# Mutating a nanobody against a CSD domain-containing protein from Rhodobacterales

Target: MALEPARVKWFDKGKGFGFANVFGAADDVFIHAEVLRVSGLSDLMAGEAVALRIIAGRRGRMAVQVLPWDAATRTAA

Starting nanobody, the binder (numbered sequentially along the chain): QVQLQESGGGLVQPGGSLRLSCAASGSVSSILSTGWYRQPPGKQREWVATIVGEVLILYADSVKGRFAISRDNAKNTVYLQMNDLKPEDTAVYYCNAITRTSPSWGQGTQVTVSS

Predicted starting complex, target first:
Amino acid sequence: MALEPARVKWFDKGKGFGFANVFGAADDVFIHAEVLRVSGLSDLMAGEAVALRIIAGRRGRMAVQVLPWDAATRTAA
Amino acid sequence: QVQLQESGGGLVQPGGSLRLSCAASGSVSSILSTGWYRQPPGKQREWVATIVGEVLILYADSVKGRFAISRDNAKNTVYLQMNDLKPEDTAVYYCNAITRTSPSWGQGTQVTVSS
Repeated sequence: MALEPARVKWFDKGKGFGFANVFGAADDVFIHAEVLRVSGLSDLMAGEAVALRIIAGRRGRMAVQVLPWDAATRTAA
Repeated sequence: QVQLQESGGGLVQPGGSLRLSCAASGSVSSILSTGWYRQPPGKQREWVATIVGEVLILYADSVKGRFAISRDNAKNTVYLQMNDLKPEDTAVYYCNAITRTSPSWGQGTQVTVSS
């Protein structure tokens, strides 16, 4: 399961979810707050670079892991 | 490092049930999520179900309402209860654990649904 580079569109801490765009893809990837929590993060900023591990459902793609870009470069190395 | 071992596969008639187990060992506290995937004969591996953290459970549309994922933290084991099995559920089933570093995969367990 690969890490996909992405840019955060928005994350709403009060609603408990947000979205990111995978570079080179047209669709958004859904990010649930529980995924953020288990990834060791409390929030995401619009425009932030992240790496995602993604599952694909009928209603679209969803993240199962979010890594900040610096953590992703250490993991990918 | 996390090691995963699937079990519970077998031959079952259409409409039958099986429960798969994914037993984790090693650095089990590093596991963030556990998922089930399957590879039907001659096809690509496809996602089935995932449990993330404490509250998030996700299913592929093709199995929703028939399969149930659960976790027993005391045994470090994730289960996939498969009900109302159909011939198209025939596949090798793999569990996968996402950790902070890299995913771990089990070796797979065969499920065959046939008359």

All structures and binding effects described here were computed rather than measured, and they may be mistaken.

## L32I

Leu32, in CDR1 of the binder, lay against target Val38 and Gln65. Introduced into the starting design, L32I produced no net change in predicted binding, and leucine was retained. Isoleucine reached the same residues, although binder Val52 lost touch with target Val38. The site apparently made little distinction between these equally sized hydrophobic side chains.

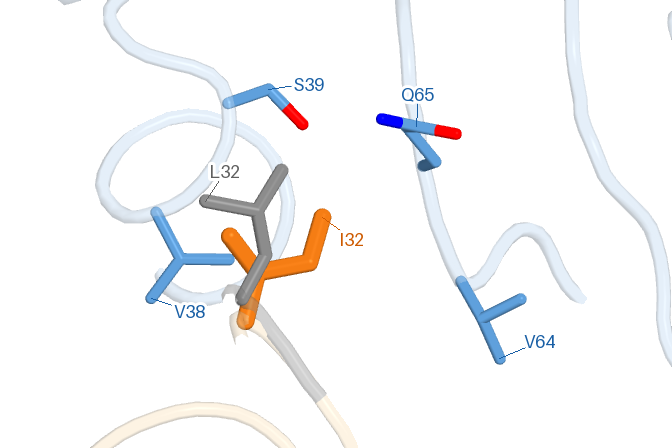
L32I beside target Val38 and Gln65, with the old side chain in gray, the new one in orange and target residues in blue. Throughout, dashed lines are the polar contacts of just the one model drawn; the discussion ignores those that don't recur across predictions.

## L58Y

Leu58, in CDR2, rested on target Ile55 and Met62, both in strands. In the L58Y mutant, the modelled interaction with the target was strengthened, and this became the running best. Tyrosine kept the same partners, while binder Val52 exchanged its contact with target Val38 for one with Val64. A broad aromatic ring probably covered this nonpolar patch more fully than leucine had.

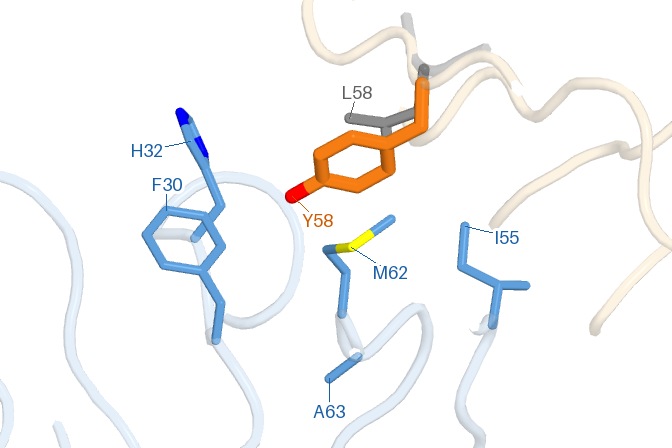
L58Y with target Phe30, His32, Ile55 and Met62.

## G53H

Gly53, in CDR2, only grazed Glu34, Arg37 and Val38 on a target helix. Compared with the running best, G53H was predicted to reduce affinity sharply, and it was discarded. The mutant could not be placed reliably on the target. There may have been no room for a ring so near the helix, or the loop may have needed a backbone conformation that glycine adopts most easily.

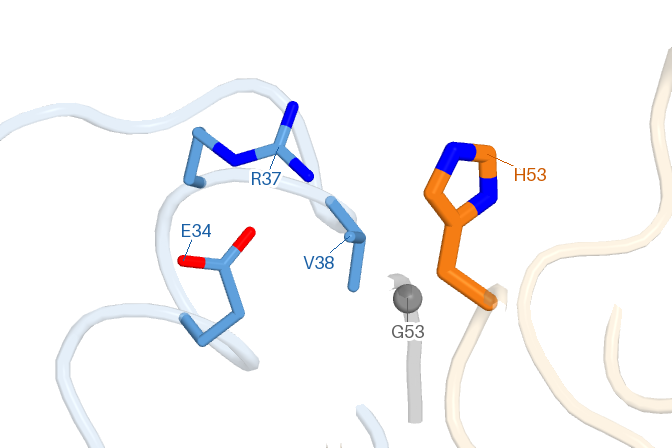
G53H next to target Glu34, Arg37 and Val38.

## L56D

Leu56, also in CDR2, was seated against target His32 and Glu34. When L56D was put into the binder, predicted affinity fell steeply, so leucine stayed. No dependable binding orientation emerged. Aspartate would have removed a hydrophobic surface and brought a negative charge close to that of target Glu34, either of which could have been costly.

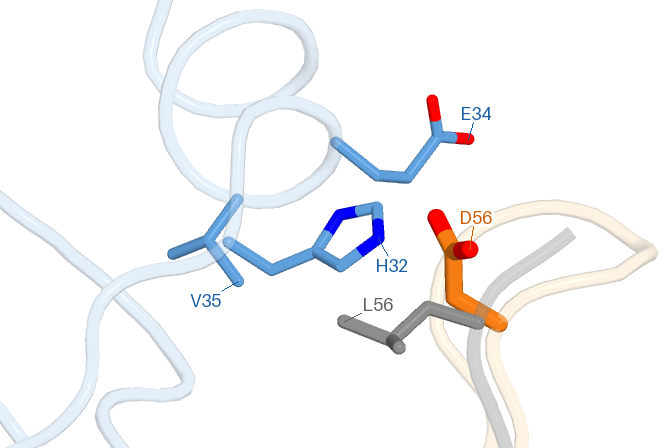
L56D, superimposed on the earlier design's pose, with target His32, Glu34 and Val35.

## V55N

The neighboring binder residue, Val55, leaned on target Glu34. Of the running best and the V55N mutant, the better predicted binder was the running best, which was kept. Asparagine made no persistent contact with the target. Although glutamate ends in a charge, its stem is nonpolar, and valine probably suited that surface better than a polar amide did.

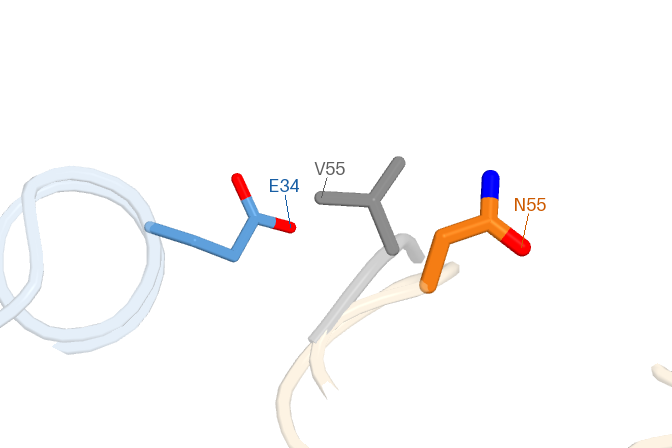
V55N beside target Glu34.

## L32N/T101L

Binder Leu32 lay against target Val38 and Gln65, while Thr101, in CDR3, only brushed target Arg53. Introduced into the running best, L32N/T101L produced a gain in predicted binding, and both mutations were carried forward. Asn32 stayed on Val38 but left Gln65, Leu101 lightly touched target Arg53 and Thr75, and binder Ile98 gained a contact with target Val64. These modest shifts did not clearly explain the gain, and neither mutation was tested alone.

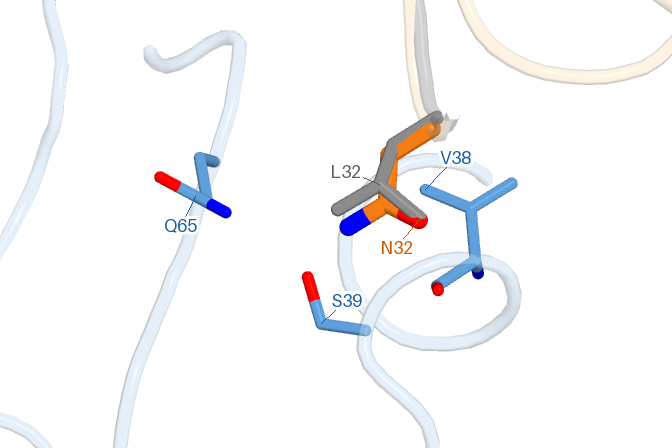
The L32N mutation of this pair, with target Val38, Ser39 and Gln65.

## L56P/Y58M

In CDR2, Leu56 contacted target His32 and Glu34, and Tyr58 covered target Ile55 and Met62. In the L56P/Y58M mutant, the computed interaction was greatly weakened, and the pair was rejected. The position of the binder on the target became uncertain. Proline may have distorted the backbone, and methionine lacked the flat ring of tyrosine, but their separate effects could not be distinguished.

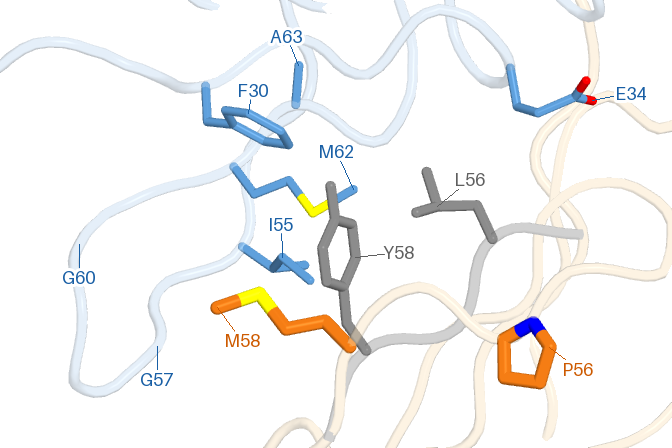
L56P/Y58M with target Phe30, Glu34, Ile55 and Met62.

## S33G

Ser33, in CDR1, made only glancing contact with target Val64. Compared with the running best, S33G was predicted to leave affinity about the same, and it was not adopted. Glycine had no lasting contact with the target. Binder Thr50 came against target Val64, while binder Ile98 lost target Met1 and Arg53. Either the serine contributed little or these changes offset one another.

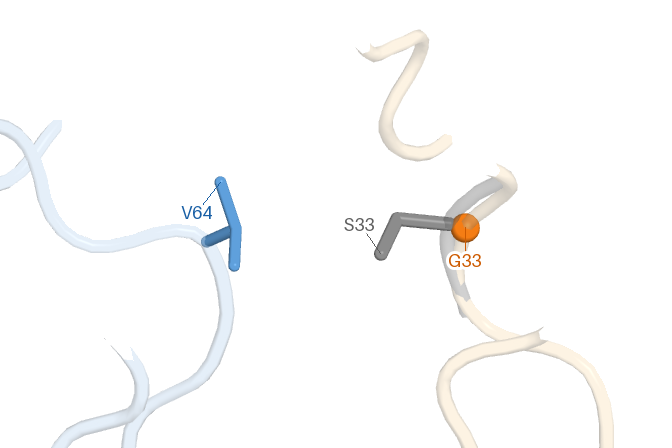
S33G near target Val64.

## N32E/L56I

Binder Asn32 sat on target Val38, and binder Leu56 on target His32 and Glu34. When N32E/L56I was put into the binder, expected affinity dropped far below that of the running best, which remained in place. No convincing complex was obtained. Glutamate would have set a charge against nonpolar Val38, and isoleucine, which branches closer to the backbone than leucine, may have fitted poorly at position 56. Either or both could have been responsible.

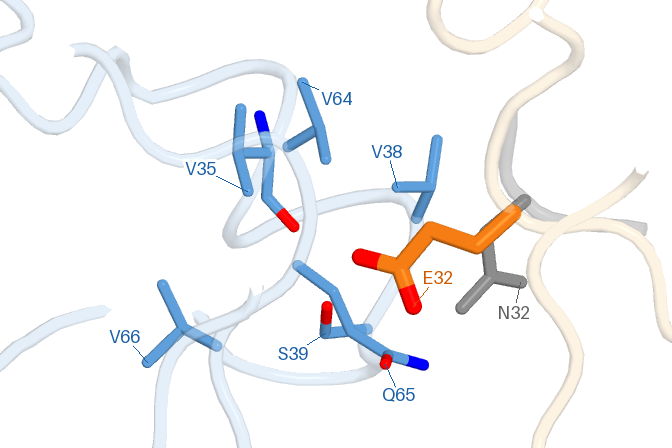
The N32E mutation of this pair, superimposed on the earlier design's pose, with target Val35, Val38, Val64 and Gln65.

## P103D

Pro103, in CDR3, rested against target Arg53. Of the running best and the P103D mutant, neither was clearly the better predicted binder, so proline was retained. Aspartate contacted target Met1 and hydrogen-bonded to its backbone, and binder Thr50 reached target Val64. Despite their opposite charges, Asp103 formed no salt bridge with Arg53. The new contacts may simply have compensated for the lost packing against that arginine.

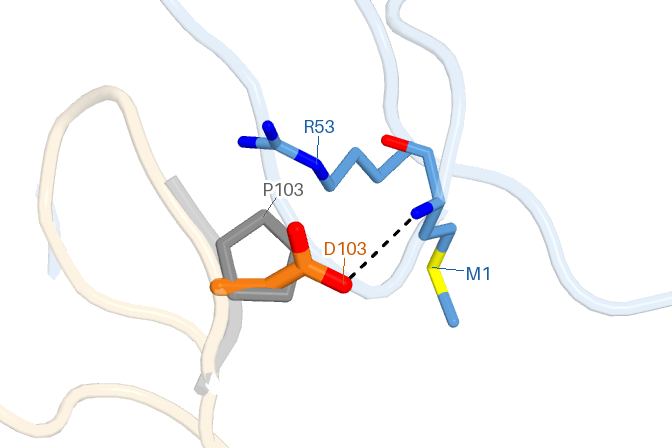
P103D with target Met1 and Arg53.

## P103L

The running best thus still had Pro103 against target Arg53. Introduced at this position, P103L produced a gain in modelled binding and gave a new running best. Leucine touched both Met1 and Arg53 of the target, whereas proline and aspartate had each reached only one. Its hydrophobic side chain probably spanned the methionine and the nonpolar stem of the arginine.

Other changes may have contributed. Binder Thr50 met target Val64 and the backbone of binder Val55 hydrogen-bonded to target Glu34, although binder Ile98 drew away from target Met1 and Val64.

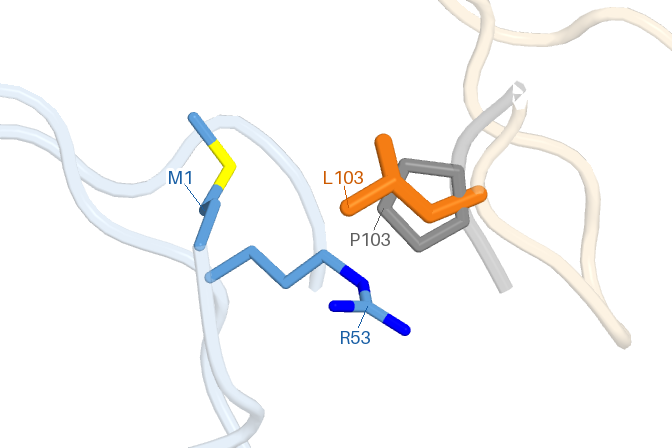
P103L with target Met1 and Arg53.

## Y58L

Binder Tyr58 lay over target Ile55 and Met62, and Y58L restored the starting residue. In this mutant, the predicted interaction was weakened, so tyrosine was kept. Leucine still touched both partners, but binder Trp47 lost target Met62 and binder Thr50 lost target Val64. Binder Lys64 also moved away from the like charge of target Arg59, evidently without making up the deficit. The reversion supported the value of the ring and suggested that it helped seat neighboring residues.

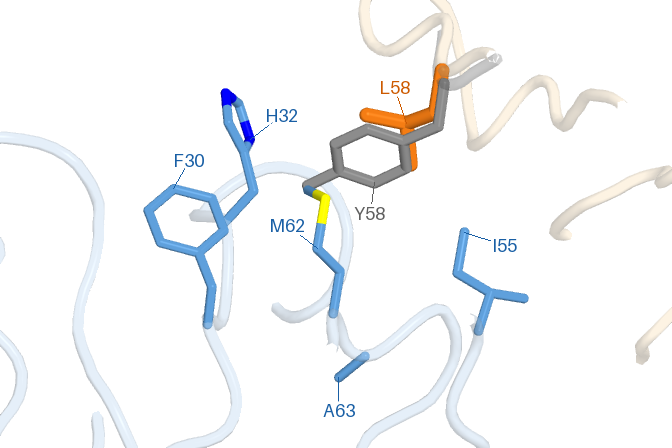
Y58L with target Phe30, His32, Ile55 and Met62.

## N32F/I98M

In the running best, binder Asn32 now both touched target Val38 and hydrogen-bonded to its backbone. Ile98, in CDR3, lay against target Arg53 and Gln65. Compared with that design, N32F/I98M was predicted to reduce affinity severely, and it was set aside. The mutant had no well-defined placement on the target. Phenylalanine could not make the side-chain hydrogen bond and may have been too bulky, while flexible methionine may have packed less firmly than isoleucine. The loss could not be assigned to either alone.

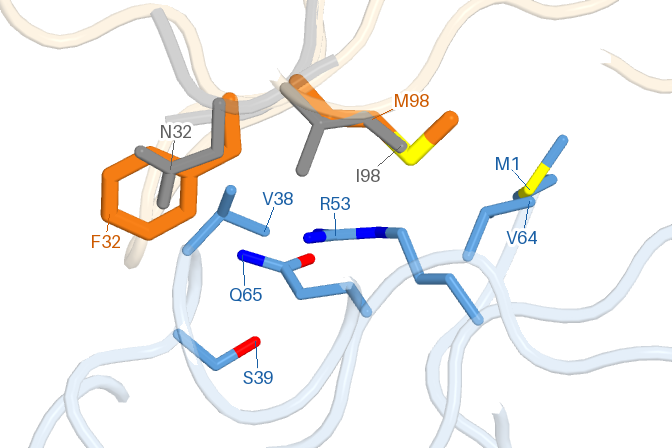
N32F/I98M with target Met1, Val38, Arg53, Val64 and Gln65.

## R100N

Arg100, in CDR3, skimmed target Gln65, Leu67 and Ala71. When R100N was put into the binder, predicted affinity held roughly steady, and the running best was unchanged. Asparagine settled against Leu67. Since a long, charged side chain and a short, neutral one performed similarly, this position probably contributed little to the interface.

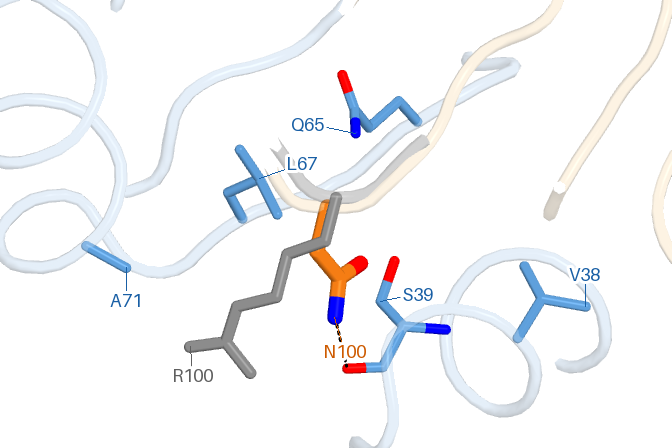
R100N near target Gln65, Leu67 and Ala71.

## Y58R

This mutation placed arginine where binder Tyr58 had covered target Ile55 and Met62. Of the running best and the Y58R mutant, the better predicted binder was the running best by a wide margin, and tyrosine again stayed. Arginine kept Met62 but lost Ile55, and binder Leu56 also came against Met62. As with Y58L, binder Trp47 and Thr50 lost their contacts with target Met62 and Val64, respectively. Size alone was therefore insufficient, probably because a charged, flexible chain was a poor match for the nonpolar patch.

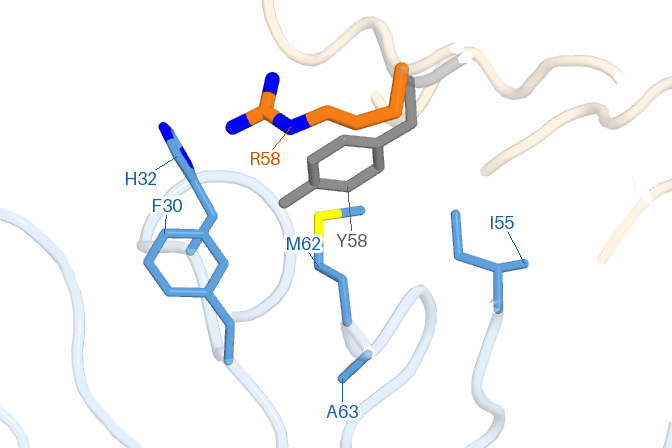
Y58R with target Phe30, His32, Ile55 and Met62.

## V52H/V55N

In CDR2, Val52 nestled among target Val35, Val38 and Val64, while Val55 touched target Glu34 and hydrogen-bonded to it through the binder backbone. Introduced into the running best, V52H/V55N produced a large loss in predicted binding and was not carried forward. No trustworthy pose was found. V55N alone had caused a smaller loss in an earlier design, suggesting that histidine added to the damage, perhaps by crowding a polar ring into the valine cluster.

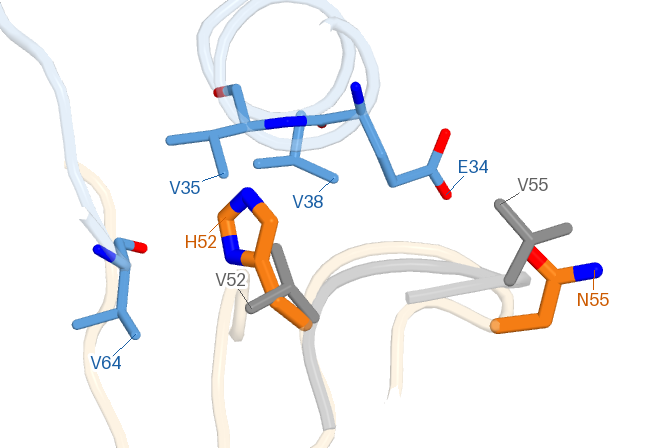
V52H/V55N, superimposed on the earlier design's pose, with target Glu34, Val35, Val38 and Val64.

## N32M/Y58I

Binder Asn32 touched target Val38 and hydrogen-bonded to its backbone, and binder Tyr58 rested on target Ile55 and Met62. In the N32M/Y58I mutant, the modelled interaction was much weakened, and both mutations were dropped. Met32 contacted target Val38 and Ser39 without the hydrogen bond, while Ile58 kept the partners of tyrosine. Binder Trp47, Thr50 and Val52 lost target Met62, Val64 and Val38, respectively. The pattern resembled that of Y58L, so removing the ring probably contributed, although the share due to N32M remained unknown.

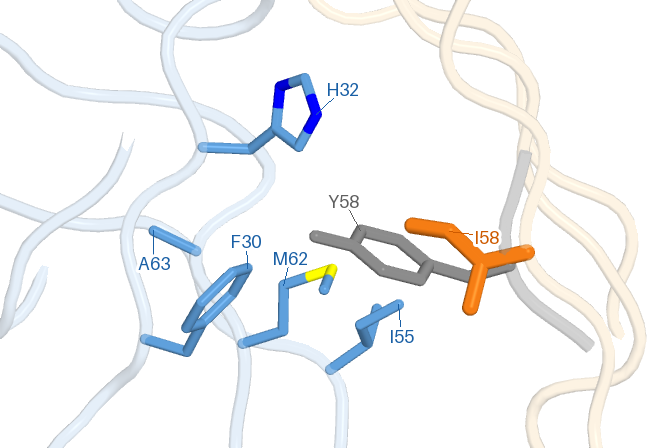
The Y58I mutation of this pair, with target Phe30, His32, Ile55 and Met62.

## The final design

The best design overall carried L32N/L58Y/T101L/P103L. It was predicted to bind far better than the starting nanobody, and its interface was modelled with confidence.

Final sequence: QVQLQESGGGLVQPGGSLRLSCAASGSVSSINSTGWYRQPPGKQREWVATIVGEVLIYYADSVKGRFAISRDNAKNTVYLQMNDLKPEDTAVYYCNAITRLSLSWGQGTQVTVSS

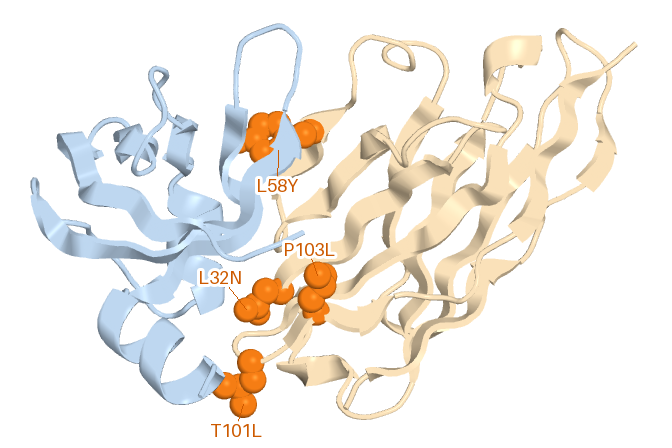
The final complex, with the target in pale blue, the binder in pale orange and the side chains that differ from the start as orange spheres.

## What the predictions favor for this target

On the target's strands, the predictions favor an aromatic side chain at binder position 58. Tyrosine there covered target Ile55 and Met62 alongside framework Trp47, and it outperformed both leucine and arginine. At binder position 103, they favor a hydrophobic side chain such as leucine, long enough to reach target Met1 and Arg53 together. Nearby, binder Ile98 lay against target Arg53 and Gln65, and the backbone of Thr99 hydrogen-bonded to Gln65, though neither position was varied alone.

Around the target's helix, the predictions favor a compact, largely nonpolar CDR2: Val52 in the cluster of target valines, Gly53 where space appeared tight, and Val55 and Leu56 against target Glu34, which also received backbone hydrogen bonds from binder Glu54 and Val55. Asparagine at binder position 32 could hydrogen-bond to the backbone of target Val38, but its benefit was never separated from that of T101L. Binder positions 33 and 100 tolerated the substitutions tried, without gain.

The predictions argue against bulk at binder position 53, a polar amide at 55, a negative charge at 56, and loss of the ring at 58, especially to a charged residue. More tentatively, because they appeared only in double mutants, glutamate, phenylalanine or methionine at 32, histidine at 52, proline or isoleucine at 56, and methionine at 98 are also disfavored.